Side-chain swaps in a minibinder against a Rothia DUF4440 protein

The site on this DUF4440 domain-containing protein from Rothia posed a mixed chemical problem. Aliphatic and aromatic side chains lay among polar backbone groups, with both basic and acidic residues on nearby helices. A binder had to cover the nonpolar surface while compensating the polar groups that it cut off from water.

Target sequence: MSHVLSRRTVCLSAGLTAVATFVGCASSSLSSDEALYKNDQLLPSAPGEPYTGSDEQPIRTQERMFMAMMDADAESLRSTLTEDATLTHITGQIQTRDEWVQSVADKTMSYSNIEVISARVERSDNGAQLVARTRTTANINGSDGTWNLQLVSQIHPDGTHFTKTVASLWS

Starting binder, a helical protein of 83 residues: QEFSEYFEEVKEEVKEIIKKDGDYDLKELVLFLIKEGFDLNEILQILIQVIFPLNKDGWKEFNKKYKEIKEIYKELKEELKKQ

All structures and binding changes described here were computational predictions rather than measurements. Each mutant was made from, and compared with, the best design so far, called the parent. Target residues are identified as such, and all others belong to the binder.

1. F3L/N41Q was predicted to bind about as well as the starting design, which remained the parent. Phe3 in helix 1 had rested against target Gln41, while Asn41 in helix 3 had contacted target Leu169 and Trp170 and hydrogen-bonded to the latter's backbone. The mutant could not be placed reliably, so the fate of these contacts was unknown.

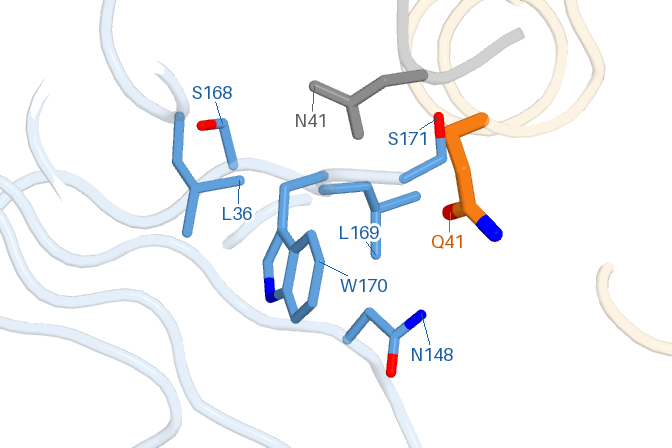
N41Q near target Leu169, Trp170 and Ser171, with the old side chain in gray, the new one in orange and target residues in blue. The close-ups each come from a single predicted structure, whose polar contacts are dashed; some don't hold up in repeat predictions, and the text doesn't count them.

2. Q1M/N41S was predicted to bind more tightly and became the parent. Ser41 stayed against target Leu169 and Trp170 without the asparagine's backbone hydrogen bond, and Met1 lost the faint contacts of Gln1 with target Pro44 and Asn126. The binder shifted, separating Gln49 from target Gly92. A smaller residue at 41 may have eased the fit, but no new contact explained the gain.

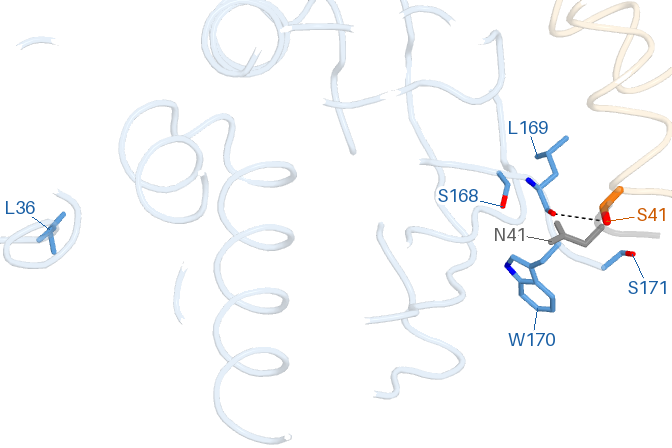
N41S beside target Ser168, Leu169, Trp170 and Ser171.

3. The E13Y/Q49N mutant was predicted to bind worse and was dropped. Glu13 had no stable target contact in this parent, whereas Gln49 in helix 3 hydrogen-bonded to the backbone of target Ile90 and lay against target Thr91. Asparagine, a methylene shorter, may not have reached that backbone, although the mutant's placement was too uncertain to tell.

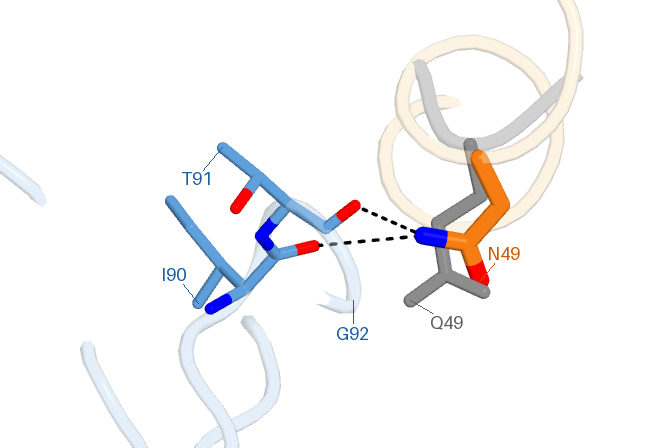
Q49N with target Ile90, Thr91 and Gly92.

4. F38L/L54S left predicted binding about the same, and the parent was retained. Loop residue 38 exchanged a glancing contact with target Arg8 for one with target Arg7. Ser54 only grazed target Thr91 and Gln93, which Leu54 had covered from helix 3, and a shift drew Phe62 away from target Trp147. These nonpolar contacts appeared to be dispensable.

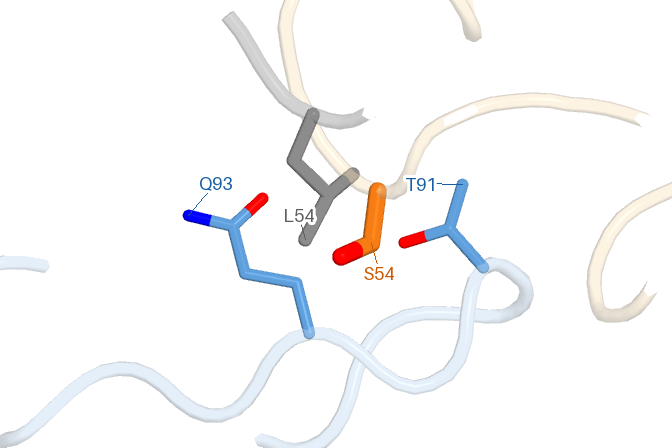
L54S next to target Thr91 and Gln93.

5. With Q45F/W59M, the binder was predicted to bind far more weakly, and neither swap was kept. Gln45 in helix 3 had contacted target Ile90 and Ser168 and hydrogen-bonded to the backbone of target Leu169. Trp59 in helix 4 had covered target Thr91, Ile140 and Asn141. No dependable pose emerged, but a phenyl ring cannot replace an amide's hydrogen bond and methionine lacks an indole's broad face, so either swap could have been costly.

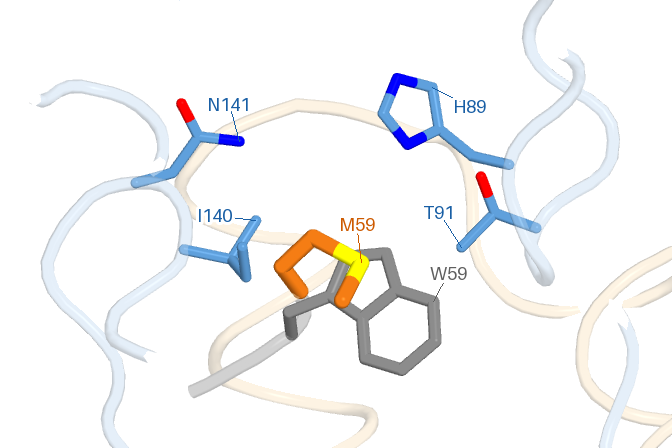
W59M among target His89, Thr91, Ile140 and Asn141.

6. F52Y/K67D was predicted to bind far more tightly, and both swaps were carried forward. Phe52 in helix 3 had made no lasting contact, but Tyr52 settled against target Thr91 and Gln93 as Leu54 left them. In the shifted pose, Trp59 moved off target Thr91 and gained a hydrogen bond to the backbone of target Ile140. Residue 67 stayed out of contact. The more polar ring plausibly suited these polar target side chains, though the charge reversal could also have contributed.

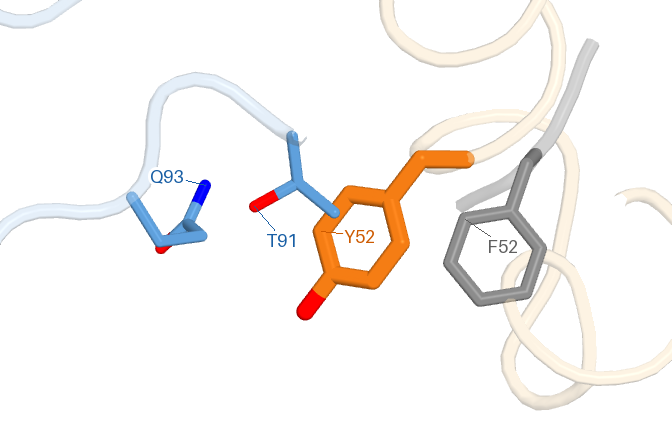
F52Y by target Thr91 and Gln93, with the old binder laid onto the new pose.

7. Q49L/W59Y was predicted to bind worse than this new parent and was set aside. Leu49 still met target Thr91 but could not hydrogen-bond to the backbone of target Ile90. With the binder repositioned, Tyr59 touched target Thr91, Ile140, Ser143 and Trp147, yet lacked the tryptophan's bond to the target Ile140 backbone. Wider contact apparently did not make up for the missing hydrogen bonds.

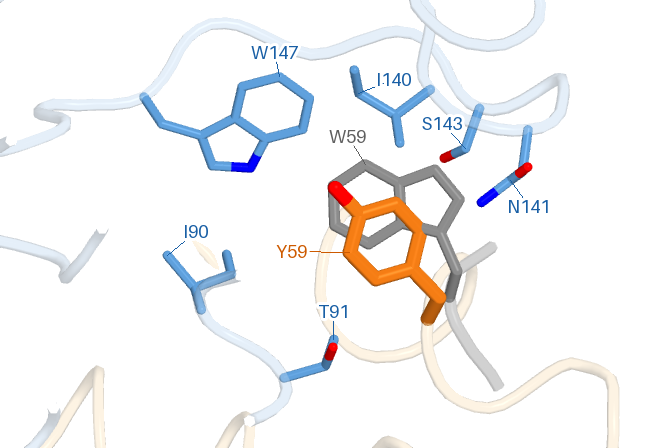
W59Y with target Thr91, Ile140, Ser143 and Trp147.

8. For E36D/W59F the prediction was weaker binding, so the parent stood. In helix 2, the shorter Asp36 kept its main-chain hydrogen bond to target Ser6 but lost the salt bridge to target Arg7. The pose moved, and Phe59 lay against target Ile140, Ser143 and Trp147 with no donor to offer the target backbone. Either lost polar interaction could have accounted for the decline.

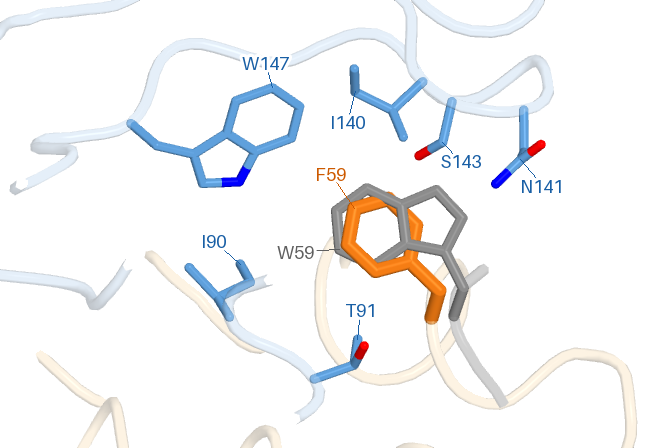
W59F amid target Ile140, Asn141, Ser143 and Trp147.

9. S4E/Q49H was predicted to bind much like the parent and was not adopted. Residue 4 had no regular target partner in either form. His49 reproduced the glutamine's hydrogen bond to the backbone of target Ile90 and its contact with target Thr91, suggesting that another donor of similar reach could serve. A shift removed the bond between Glu36 and target Ser6 without evident penalty.

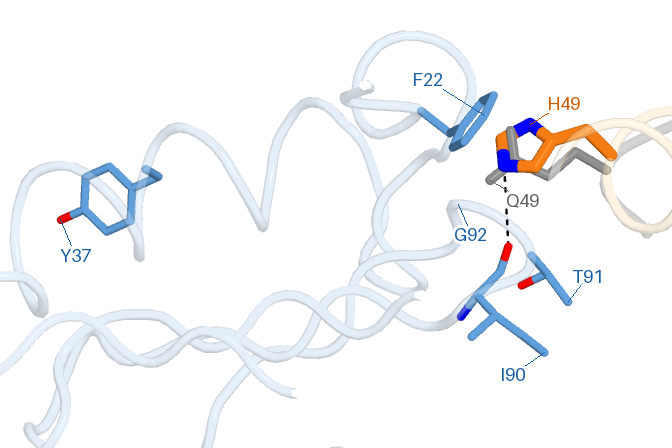
Q49H near target Tyr37, Ile90, Thr91 and Gly92.

10. The Y6M/Y52F mutant was predicted to bind more weakly and was discarded. Tyr6 in helix 1 had lain along target Arg7, Arg8 and Cys11 and hydrogen-bonded to the target Arg8 backbone, whereas Met6 merely contacted that arginine. Phe52 disengaged from target Thr91 and Gln93, and Glu9 lost its salt bridge to target Arg7. This was consistent with a role for the Tyr52 hydroxyl but did not isolate it.

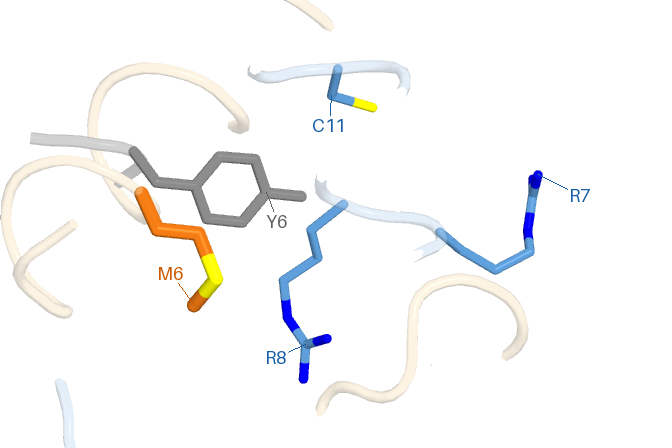
Y6M beside target Arg7, Arg8 and Cys11.

11. E8T/Q45Y was predicted to bind far worse, leaving the parent in place. Residue 8 made no persistent contact before or after. Gln45 had touched target Tyr37 and Ser168 and hydrogen-bonded to the backbones of target Ile90 and Leu169, but Tyr45 only brushed target Leu36 and Ile90. Gln49 gained a bond to the target Thr91 backbone, and Glu9 parted from target Arg7. As in mutant 5, a bulky ring seemed ill suited to position 45.

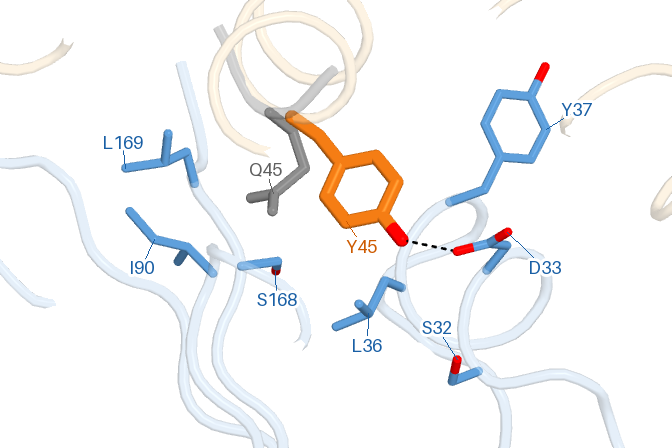
Q45Y among target Leu36, Tyr37, Ile90, Ser168 and Leu169.

12. M1F/E9F made little difference to predicted binding, and the parent was kept. Phe1 lost the methionine's slight contacts with target Cys11 and Ser27, while Phe9 replaced the salt bridge to target Arg7 with nonpolar contact to target Leu12. As the binder moved, Tyr6 left target Arg8 and Glu13 left target Arg7. Either these helix 1 interactions mattered little or the new contact offset them.

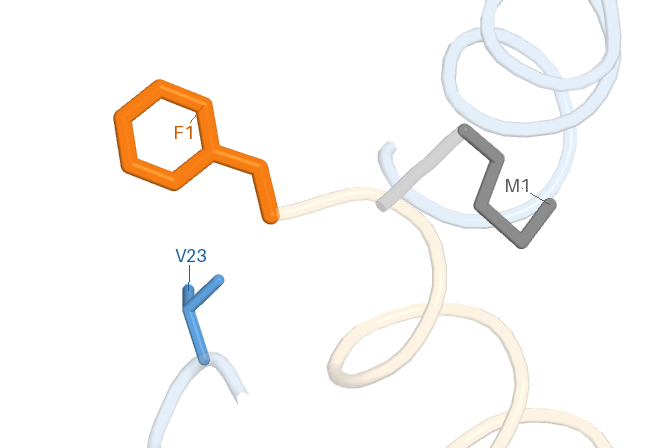
M1F and target Val23, with the old binder laid onto the new pose.

13. I51F/W59Y was predicted to bind much more weakly and went no further. Neither residue at 51 engaged the target. Tyr59 hydrogen-bonded to target His89 and contacted target Ile90, Thr91 and Ile140, but gave up target Trp147 and the bond to the target Ile140 backbone. Glu9 also lost its salt bridge. The contacts did not clearly explain why the drop exceeded that of mutant 7, although Phe51 may have disturbed the binder's own packing.

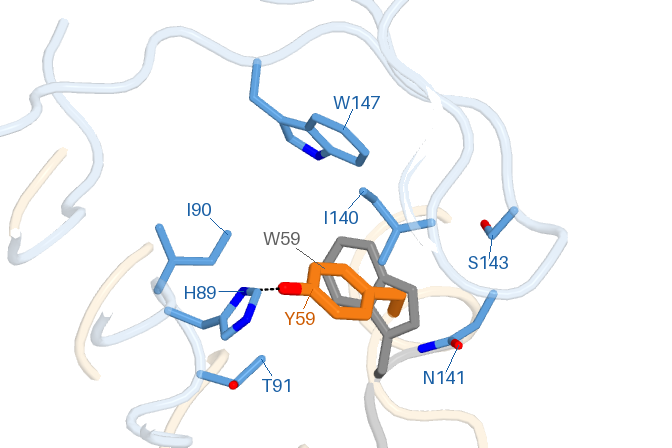
W59Y with target His89, Ile90, Thr91, Ile140 and Trp147.

14. With E42R/K60R, predicted binding was worse, and both swaps were rejected. Glu42 in helix 3 had formed a salt bridge with target Arg8, whereas Arg42 lay against target Tyr37. Arg60 lost the lysine's marginal contact with target Ser143. A shift also separated Tyr6 from target Arg8 and broke the bond from Glu36 to target Ser6. Those secondary losses had been tolerated in mutants 12 and 9, making the charge reversal the likelier cause.

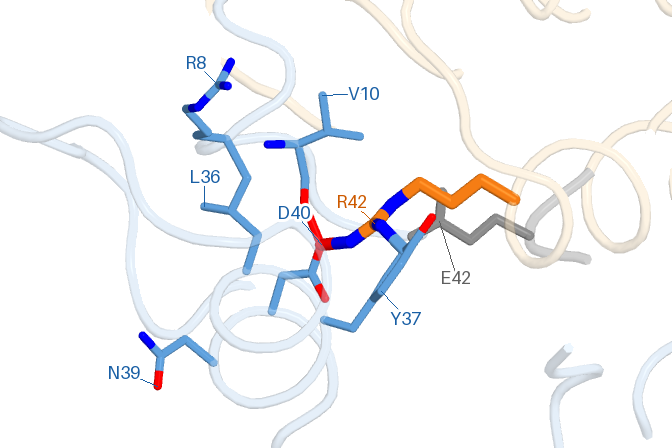
E42R near target Arg8, Leu36 and Tyr37.

15. K35S/I48Q was predicted to bind far worse and was not carried forward. Lys35 in helix 2 had only skimmed target Ser6, while Ile48 in helix 3 had sat against target Ile90 and Thr91. Placing a polar amide on that largely nonpolar patch was the more plausible cost, but the mutant gave no trustworthy pose to support this.

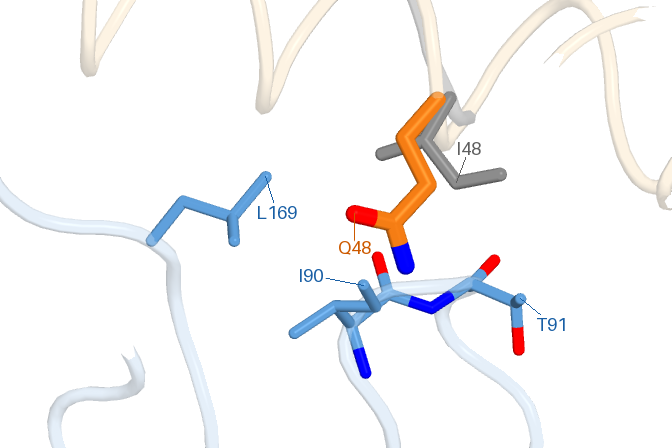
I48Q by target Ile90, Thr91 and Leu169, with the mutant laid onto the parent's pose.

16. For I48A/Y52F, much weaker binding was predicted, and the parent remained. Ala48 scarcely reached target Ile90 and Thr91, and Phe52 again let go of target Thr91 and Gln93. The altered pose brought Ser41, Leu54 and Lys56 against target Leu169, Thr91 and Asn141, respectively, but cost Trp59 its bond to the target backbone. With mutant 15, this suggested that position 48 needed nonpolar bulk.

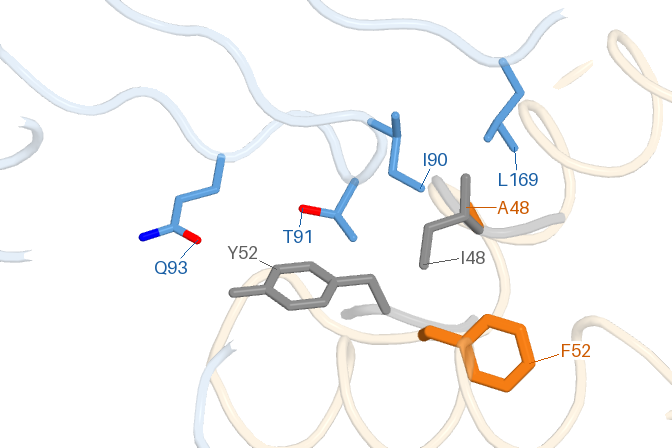
I48A/Y52F with target Ile90, Thr91, Gln93 and Leu169.

17. The F7Y/Y66F mutant was predicted to bind far more weakly and was dropped. Tyr7 lost a faint contact with target Tyr37. In helix 4, Phe66 stayed on target Trp147 but left target Leu169. Hydrogen bonds from Trp59 to target Ile140 and from Asn63 to target Trp147 disappeared, as did the Glu9 salt bridge, while Ser41 met target Leu169 and Lys60 met target Ser143. The Tyr66 hydroxyl may have helped to seat helix 4, though an effect of Tyr7 could not be excluded.

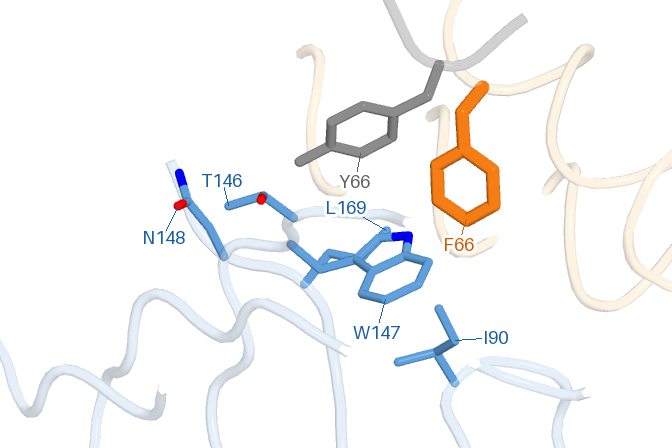
Y66F beside target Trp147, Asn148 and Leu169.

18. Q45N/Q49R was predicted to bind better and replaced the parent. Asn45 gave up the glutamine's other contacts but lay against target Leu169 and kept the hydrogen bond to its backbone. Arg49 preserved the interactions with the target Ile90 backbone and target Thr91, reached target Gly92 and added a salt bridge to target Asp33. The Ser41 main chain also bonded to target Ser171. The new charge pair offered a likely explanation, although neither swap was tested alone.

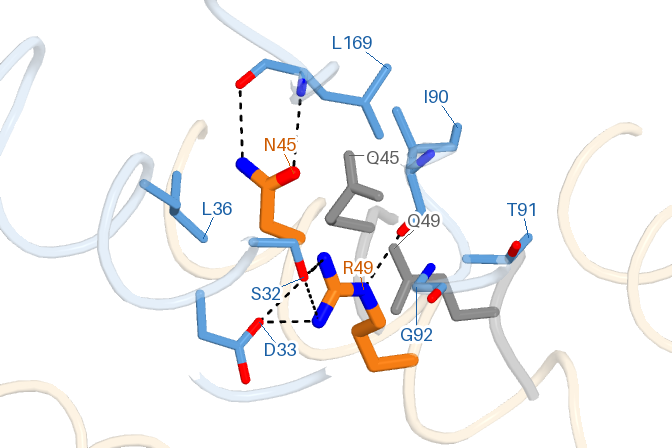
Q45N/Q49R among target Asp33, Ile90, Thr91, Gly92 and Leu169.

Mutant 18 was the best design overall. It carried Q1M/N41S/Q45N/Q49R/F52Y/K67D, had a confidently modelled interface and was predicted to bind far more tightly than the starting binder.

Final sequence: MEFSEYFEEVKEEVKEIIKKDGDYDLKELVLFLIKEGFDLSEILNILIRVIYPLNKDGWKEFNKKYDEIKEIYKELKEELKKQ

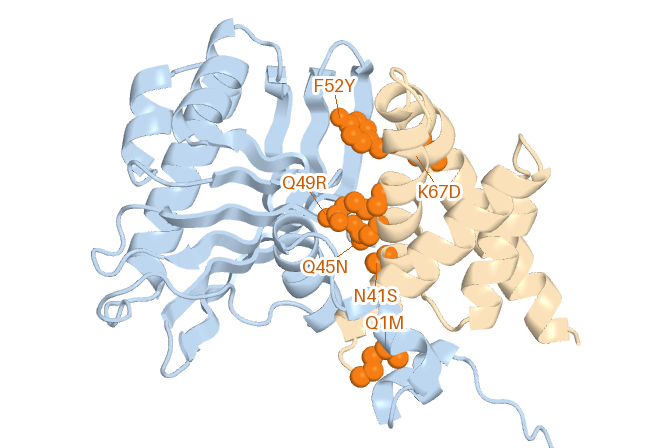
The whole final complex, with the target in pale blue, the binder in pale orange and side chains that differ from the start as orange spheres.

Because swaps always came in pairs, preferences at single positions remained inferences. Along helix 3, the predictions favored nonpolar contact flanked by hydrogen bonds to the target backbone. This meant a small serine at 41, an amide at 45 for target Leu169, a bulky aliphatic residue at 48 for target Ile90 and Thr91, and tyrosine at 52. Position 49 was best served by a donor long enough to reach the target Ile90 backbone, with arginine also pairing with target Asp33.

In helix 4, the predictions favored Trp59, which combined a broad ring with a bond to the target Ile140 backbone, and Tyr66, which in the final model contacted target Trp147 and Leu169 and bonded to the target Asn148 backbone. Asn63 bonded to target Ser143, Asp144 and Trp147 but was never varied. Glu36, Glu42 and Tyr6 suited the basic patch at target Arg7 and Arg8, whereas positions 3, 4, 9, 38 and 54 tolerated the swaps tried. The predictions disfavored aromatic rings at 45, small or polar residues at 48, smaller substitutes for Trp59, a positive charge at 42, and removal of the hydroxyl at 52 or 66.